Q: The target is the Acinetobacter outer membrane lipoprotein Blc: MKRKKLVTVTALAIGLATLAYRKKKHAEHRPHAVDQINLERYLGQWYEIAHLPNYFQKTSSTDTTASYRLNPDQTIAVKNRCLDPKGRVRIAQGTAYAQNKGKSELKVSFLPKGLKWLPCSKGDYWVLRIDPHYQTALVGDGAHKYLWLLSRTPTIAQDTYDSFIATAKEQGFPVEKLHRTQHTRSQ

The starting binder is an antibody Fv: VH: EVQLVESGGGLVQPGGSLRLSCAASGFTLSNFFLHWVRQAPGKGLEWIGEILAQGGATNVHEKFKDRFTISVDKAKNSAYLQMNSLRAEDTAVYYCTRDFTPSFSSGGFGVWGQGTLVTVSS VL: DIQLTQSPSSLSASVGDRVTITCRASESLSNYYYSSLQWYQQKPGKAPKLLIYAASKLLSGVPSRFSGSGSGTDFTLTISSLQPEDFATYYCQQVFSNYTFGQGTKLEIK

Modelled complex:
Amino acid sequence: MKRKKLVTVTALAIGLATLAYRKKKHAEHRPHAVDQINLERYLGQWYEIAHLPNYFQKTSSTDTTASYRLNPDQTIAVKNRCLDPKGRVRIAQGTAYAQNKGKSELKVSFLPKGLKWLPCSKGDYWVLRIDPHYQTALVGDGAHKYLWLLSRTPTIAQDTYDSFIATAKEQGFPVEKLHRTQHTRSQ
Amino acid sequence: EVQLVESGGGLVQPGGSLRLSCAASGFTLSNFFLHWVRQAPGKGLEWIGEILAQGGATNVHEKFKDRFTISVDKAKNSAYLQMNSLRAEDTAVYYCTRDFTPSFSSGGFGVWGQGTLVTVSS
Amino acid sequence: DIQLTQSPSSLSASVGDRVTITCRASESLSNYYYSSLQWYQQKPGKAPKLLIYAASKLLSGVPSRFSGSGSGTDFTLTISSLQPEDFATYYCQQVFSNYTFGQGTKLEIK
Repeated sequence: MKRKKLVTVTALAIGLATLAYRKKKHAEHRPHAVDQINLERYLGQWYEIAHLPNYFQKTSSTDTTASYRLNPDQTIAVKNRCLDPKGRVRIAQGTAYAQNKGKSELKVSFLPKGLKWLPCSKGDYWVLRIDPHYQTALVGDGAHKYLWLLSRTPTIAQDTYDSFIATAKEQGFPVEKLHRTQHTRSQ
Repeated sequence: EVQLVESGGGLVQPGGSLRLSCAASGFTLSNFFLHWVRQAPGKGLEWIGEILAQGGATNVHEKFKDRFTISVDKAKNSAYLQMNSLRAEDTAVYYCTRDFTPSFSSGGFGVWGQGTLVTVSS
Repeated sequence: DIQLTQSPSSLSASVGDRVTITCRASESLSNYYYSSLQWYQQKPGKAPKLLIYAASKLLSGVPSRFSGSGSGTDFTLTISSLQPEDFATYYCQQVFSNYTFGQGTKLEIK
């Protein structure tokens, strides 16, 4: 009786400590957005260079771009464009909302304003890394589920690619699953 | 006030060329997609193409891309439609328009110019 | 290109009538979040004016007698009580794959 109760209490305490250690380890691997971005320099068109597989992008799509502009109310208009496997243009439009003073942590919504502010209706858009000339950007979420490598040009040097992917790996993203985006059209 | 004004329309012979202008005032053009849309007399609306003025990225409908080119001059806060090898069926009123979606996820053409008439006739 | 077919091509109605105009797309215009369909009003000699976006959302300043509904391939513009200033041509537009307009519906006063 006493040995059984003591072993049970000890096993429970070890289990709780293990759970706390796992939670701490996950928190230490959370992605970090840069402190700030210059939003005006971030606006315009970005080519997708690579992305983690996700439910709304088919890996057979090509020529994926994201374009950002400032709305009069200071929200950010998002226009995503790609070609489907049959070469047809596909467009999705949404709105981005800055979440911090540095404008490096955003939420993106494709829902109309009236359906608004459901907590799960928006995706994270965190700028994890951007070069000083605003030519290459790494964007992801807080749960390591989504990741995009973006460039002002449809191709980038392999050294630049490797450097940005190393940053994503250091922040806990499963970079081995990345798909390189094909670009087939002249700019 | 936010405004778009088209100019440069007129009479041109088949095979000729025209450049249409779209002057923006009350906002910075480079922050927006600008579109060209035409309407032949008594007919419906036909989208020609778009430009994101920042960076100059264009998307012109396949029907027009070998004859029509869209460009922007940031210093003049203006966009242009260069039309070459004009045909009688290109006779239309040409509009420039800005897509506009404040706090909203879908694109719509919220700001239009009054249009400029192009007549292609011998 | 996605084809948009409006019905009817023309319509005569009286002030106070309820008017409906339909727009059918050759393929679905809906994603997980919204339908990529707009409605415009155009009066003779004037540029088009945006009324409805994302199939059902009224642009600020548009009278509440205008409403939009539908999803997938089938969409409707409704004017609940027609006013004299509503005499115009109405266009639907898809923005799912480039930008295509319907052929228009001319609304005339009886």

Where do they meet?

A: On target strands carrying the basic R69, K79, R81, R88 and R90, and on nearby loops with L43 and F110–P112. All structures and outcomes here are computed, not measured. Antibody residues are marked HC (heavy chain) or LC (light chain) and numbered sequentially along each; unmarked residues are the target's. Each variant is built on and compared with the incumbent, the best design so far.

Q: LC S97 hydrogen-bonds to R90 and the V89 backbone. Is LC S97→N predicted to benefit engagement?

A: No, it is highly detrimental. No reliable binding mode emerges; asparagine may be too long to reproduce serine's bonds.

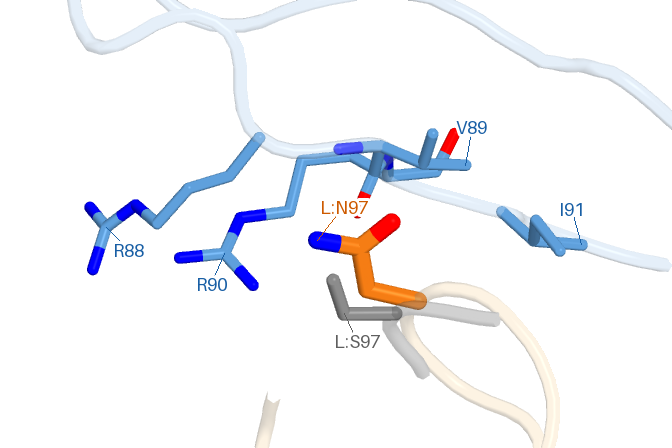
LC S97→N beside R88–I91, with the old side chain gray, the new orange and target residues blue. Only one of the repeated predictions is pictured each time, with dashes for its possible hydrogen bonds; the text counts only contacts that most of the models share.

Q: HC F32 rests on R69, HC L52 on G44 and Q45, and HC A57 grazes Q45. Does HC F32→V + HC L52→A + HC A57→V sacrifice predicted binding strength?

A: Yes, strength is sacrificed, and the docking becomes uncertain. Shrinking two packing residues probably costs contact, though no single mutation can be blamed.

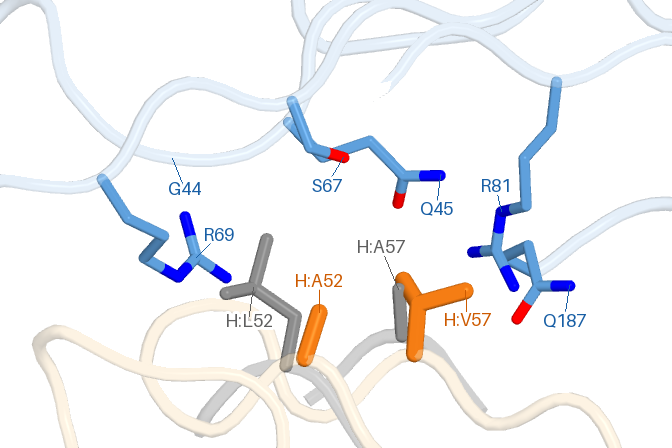
HC L52→A + HC A57→V near G44, Q45 and R69.

Q: LC E27 forms salt bridges with R88 and R90. Is LC E27→L a weaker or stronger predicted partner?

A: Much weaker, it appears, with no dependable placement. Leucine cannot pair with arginine's charge, the likely cause.

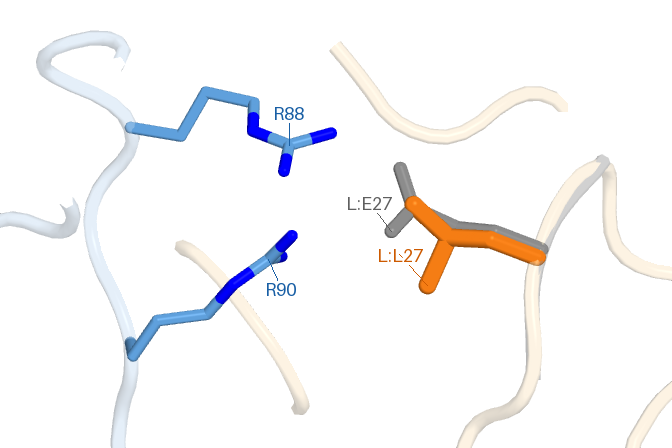
LC E27→L beside R88 and R90.

Q: HC F32 lies against R69, and the HC G107 backbone bonds to Q93. Can HC F32→Y + HC G107→D be regarded as beneficial?

A: No, it is predicted to be very detrimental, leaving the complex ill-defined. Replacing glycine may distort CDR-H3, but the tyrosine could also be responsible.

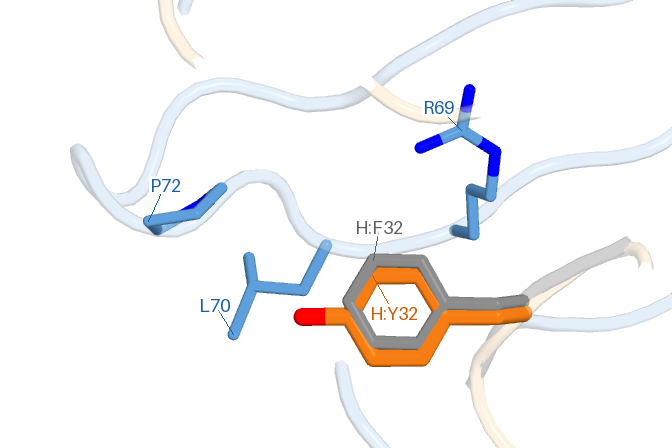
HC F32→Y near R69, L70 and P72.

Q: LC Y99 hydrogen-bonds to K79 and leans on I91. With HC F32 again leaving its R69 contact, does HC F32→Y + LC Y99→K cost predicted strength?

A: Yes, heavily, and no trustworthy arrangement is found. Lysine beside K79 may be repelled, although HC F32→Y is never tested alone.

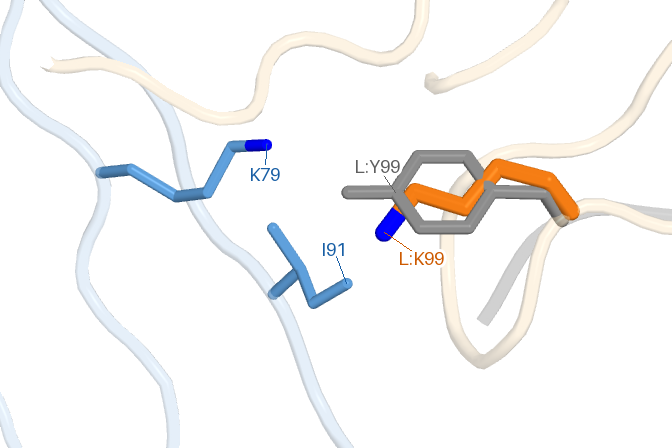
LC Y99→K beside K79 and I91.

Q: HC P102 only brushes N71. Is HC P102→S a weaker or stronger partner?

A: Stronger, the prediction suggests, and it becomes the incumbent. Serine also just brushes N71, while HC F104 gains packing on G94 and HC D99 loses its K79 salt bridge. Removing proline may let CDR-H3 settle differently.

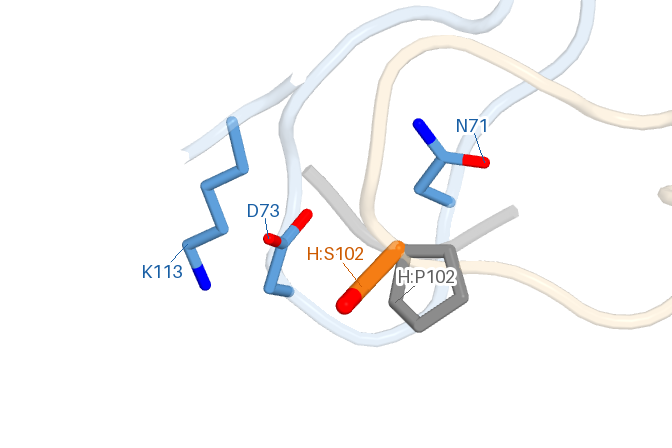
HC P102→S near N71, D73 and K113.

Q: LC V95 makes slight contact with I91 and Q93. Is LC V95→S expected to benefit engagement?

A: Yes, it is beneficial and is carried forward. Serine's contact is equally slight, and HC F104 leaves G94, so contacts don't explain the gain. A smaller residue may simply fit better.

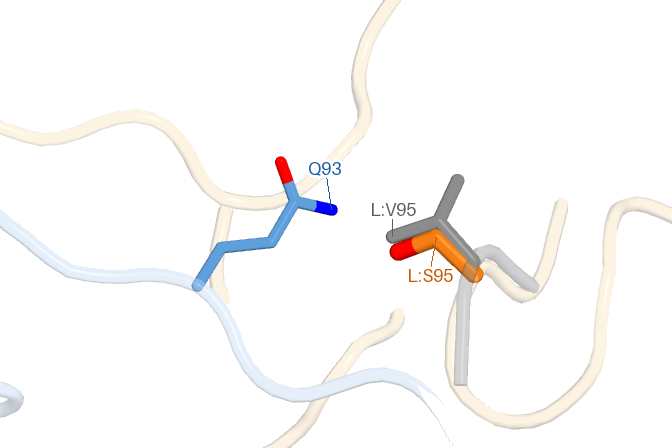
LC V95→S beside Q93.

Q: LC N98 sits against V89. Does LC N98→D sacrifice predicted strength?

A: Yes, a great deal, with no convincing docked structure. Despite the basic surroundings, a charge against hydrophobic V89 may be costly.

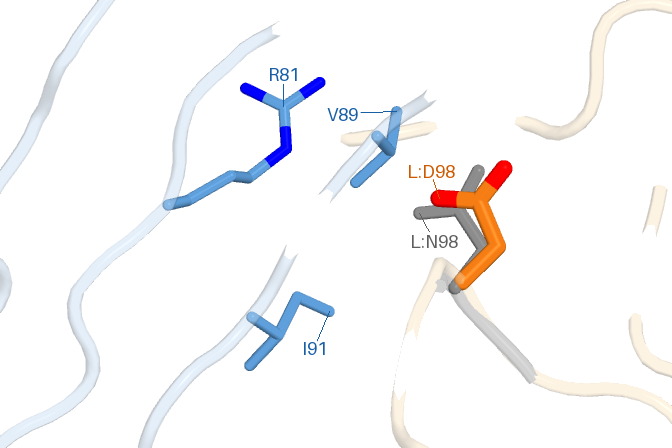
LC N98→D near R81, V89 and I91.

Q: LC Y34 bonds to the Q93 backbone and contacts F110 and P112, while LC S36 has no lasting contact. LC F96 covers R90 and pairs backbones with I91. Is LC Y34→M + LC S36→N + LC F96→V weaker or stronger?

A: Far weaker in the prediction, and its position is unresolved. Losing two aromatic rings may remove too much packing, but the mutations cannot be separated.

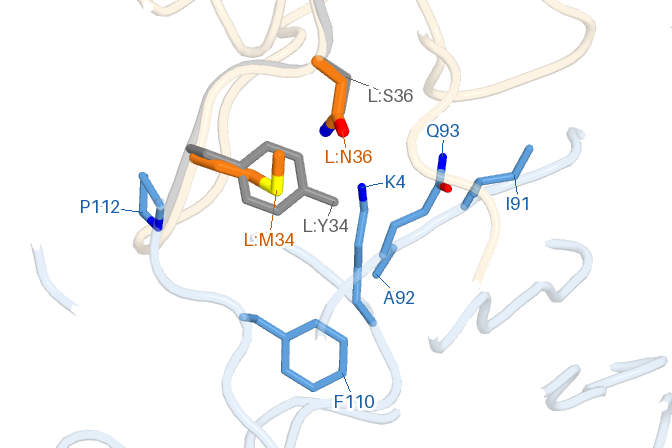
LC Y34→M + LC S36→N near I91–Q93, F110 and P112.

Q: In the incumbent, the backbones of HC S102 and HC S103 bond to N71 and T95, respectively. Can HC S102→A + HC S103→E be regarded as beneficial?

A: No, it is modelled as detrimental. Both bonds go, as does one from HC N59 to R81, though HC S105 gains one to R69. The glutamate lands near D73, so repulsion probably contributes.

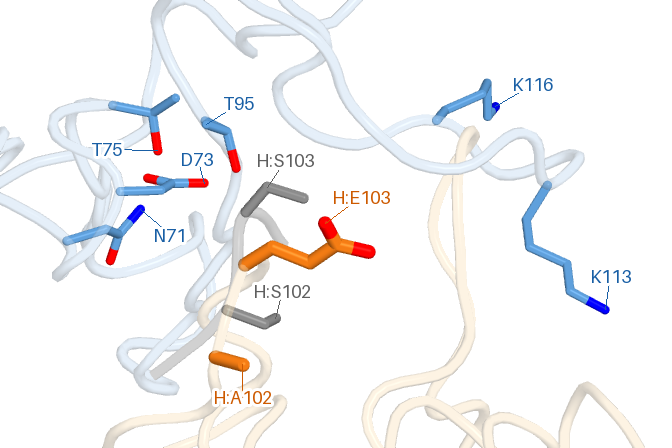
HC S102→A + HC S103→E near N71, D73 and T95.

Q: LC S95 lightly touches I91 and Q93. Does LC S95→Y sacrifice predicted strength?

A: Yes, severely. Tyrosine adds no direct contact. HC E50 gains a salt bridge with R81, but HC N59 loses its R81 bond and LC Y34 its P112 packing. With serine ahead of both valine and tyrosine, space here seems limited.

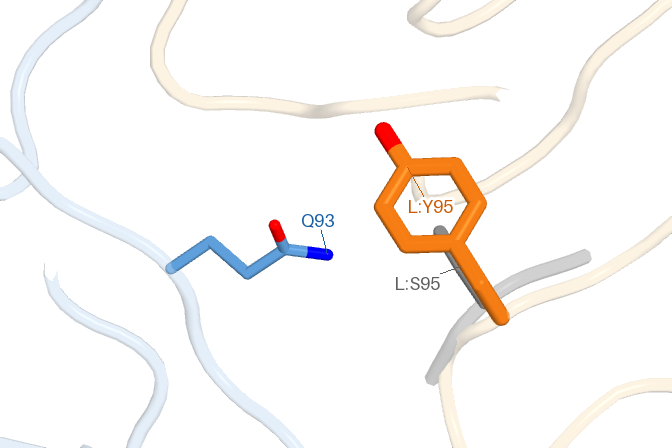
LC S95→Y beside Q93.

Q: LC F96 lies on R90 and bonds to I91, backbone to backbone. Is LC F96→M a weaker or stronger predicted partner?

A: Apparently neither, so the incumbent stays. The backbone bond survives, while the R90 packing and that of LC Y99 on I91 disappear. The bond may matter more than the ring.

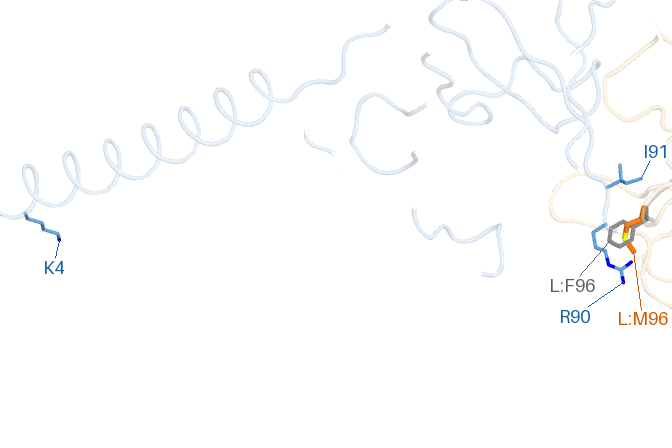
LC F96→M beside R90 and I91.

Q: HC Q54 bonds to the E40 backbone and touches L43; HC T58 and LC N31 have no consistent contacts. Is HC Q54→L + HC T58→I + LC N31→Q predicted to benefit engagement?

A: Yes, it is beneficial, and all three are kept. HC L54 nestles against L43 and G44, LC Q31 reaches A92 and bonds to the I91 backbone, and HC I58 stays uninvolved. LC Y32 picks up F56 and F110, as LC Y33 leaves F110 and HC L52 leaves G44. Hydrophobic packing and glutamine's longer reach could both help.

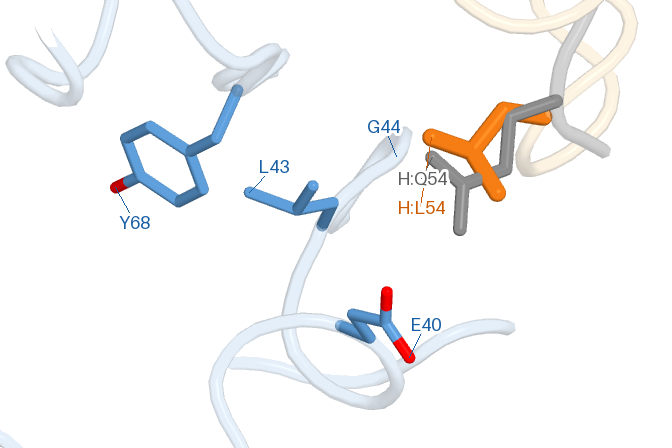
HC Q54→L near E40, L43 and G44.

Q: HC D99 forms a salt bridge with R69, and LC Y34 bonds to the Q93 backbone and rests on F110. Does HC D99→E + LC Y34→F sacrifice predicted strength?

A: No, strength improves, making this the incumbent. HC E99 bridges both R69 and K79, while LC F34 only skims Q93, F110 and P112. Nearby packing reshuffles, and HC N31 gains a bond to the L70 backbone. Glutamate's extra length plausibly helps, but neither mutation is isolated.

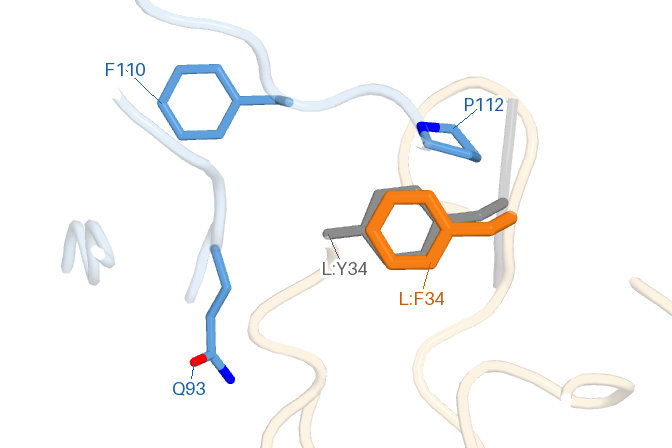
LC Y34→F near Q93, F110 and P112.

Q: Which design is best overall?

A: That last incumbent, predicted with a confident interface to bind far better than the start. It carries HC Q54→L + HC T58→I + HC D99→E + HC P102→S + LC N31→Q + LC Y34→F + LC V95→S.

Its sequence is: VH: EVQLVESGGGLVQPGGSLRLSCAASGFTLSNFFLHWVRQAPGKGLEWIGEILALGGAINVHEKFKDRFTISVDKAKNSAYLQMNSLRAEDTAVYYCTREFTSSFSSGGFGVWGQGTLVTVSS VL: DIQLTQSPSSLSASVGDRVTITCRASESLSQYYFSSLQWYQQKPGKAPKLLIYAASKLLSGVPSRFSGSGSGTDFTLTISSLQPEDFATYYCQQSFSNYTFGQGTKLEIK

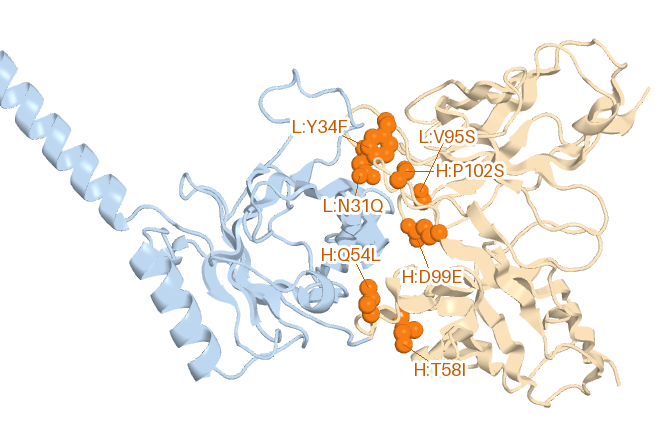
The whole final complex, with the target pale blue, the binder pale orange and changed side chains as orange spheres.

Q: What does this target want from a binder?

A: The predictions favor acids placed against its basic residues: LC E27 at R90, HC E50 at K79, and HC E99 between R69 and K79. They favor backbone bonds along the V89–T95 strand, supported by serine at LC 97 and the backbone of LC 96, where phenylalanine or methionine serves. LC N98 and LC Y99 cover V89 and I91.

Hydrophobic side chains suit the loops, with HC L54 on L43, HC F104 on P112, and LC Y32 and LC Y33 around L111. Serine is preferred at LC 95 and over proline at HC 102.

The predictions disfavor removing the LC 27 charge, enlarging LC 95 or LC 97, and putting aspartate at LC 98. Less certainly, because these come from combined mutations, they argue against an acid near D73, a lysine near K79, replacing HC G107, and shrinking several packing residues at once.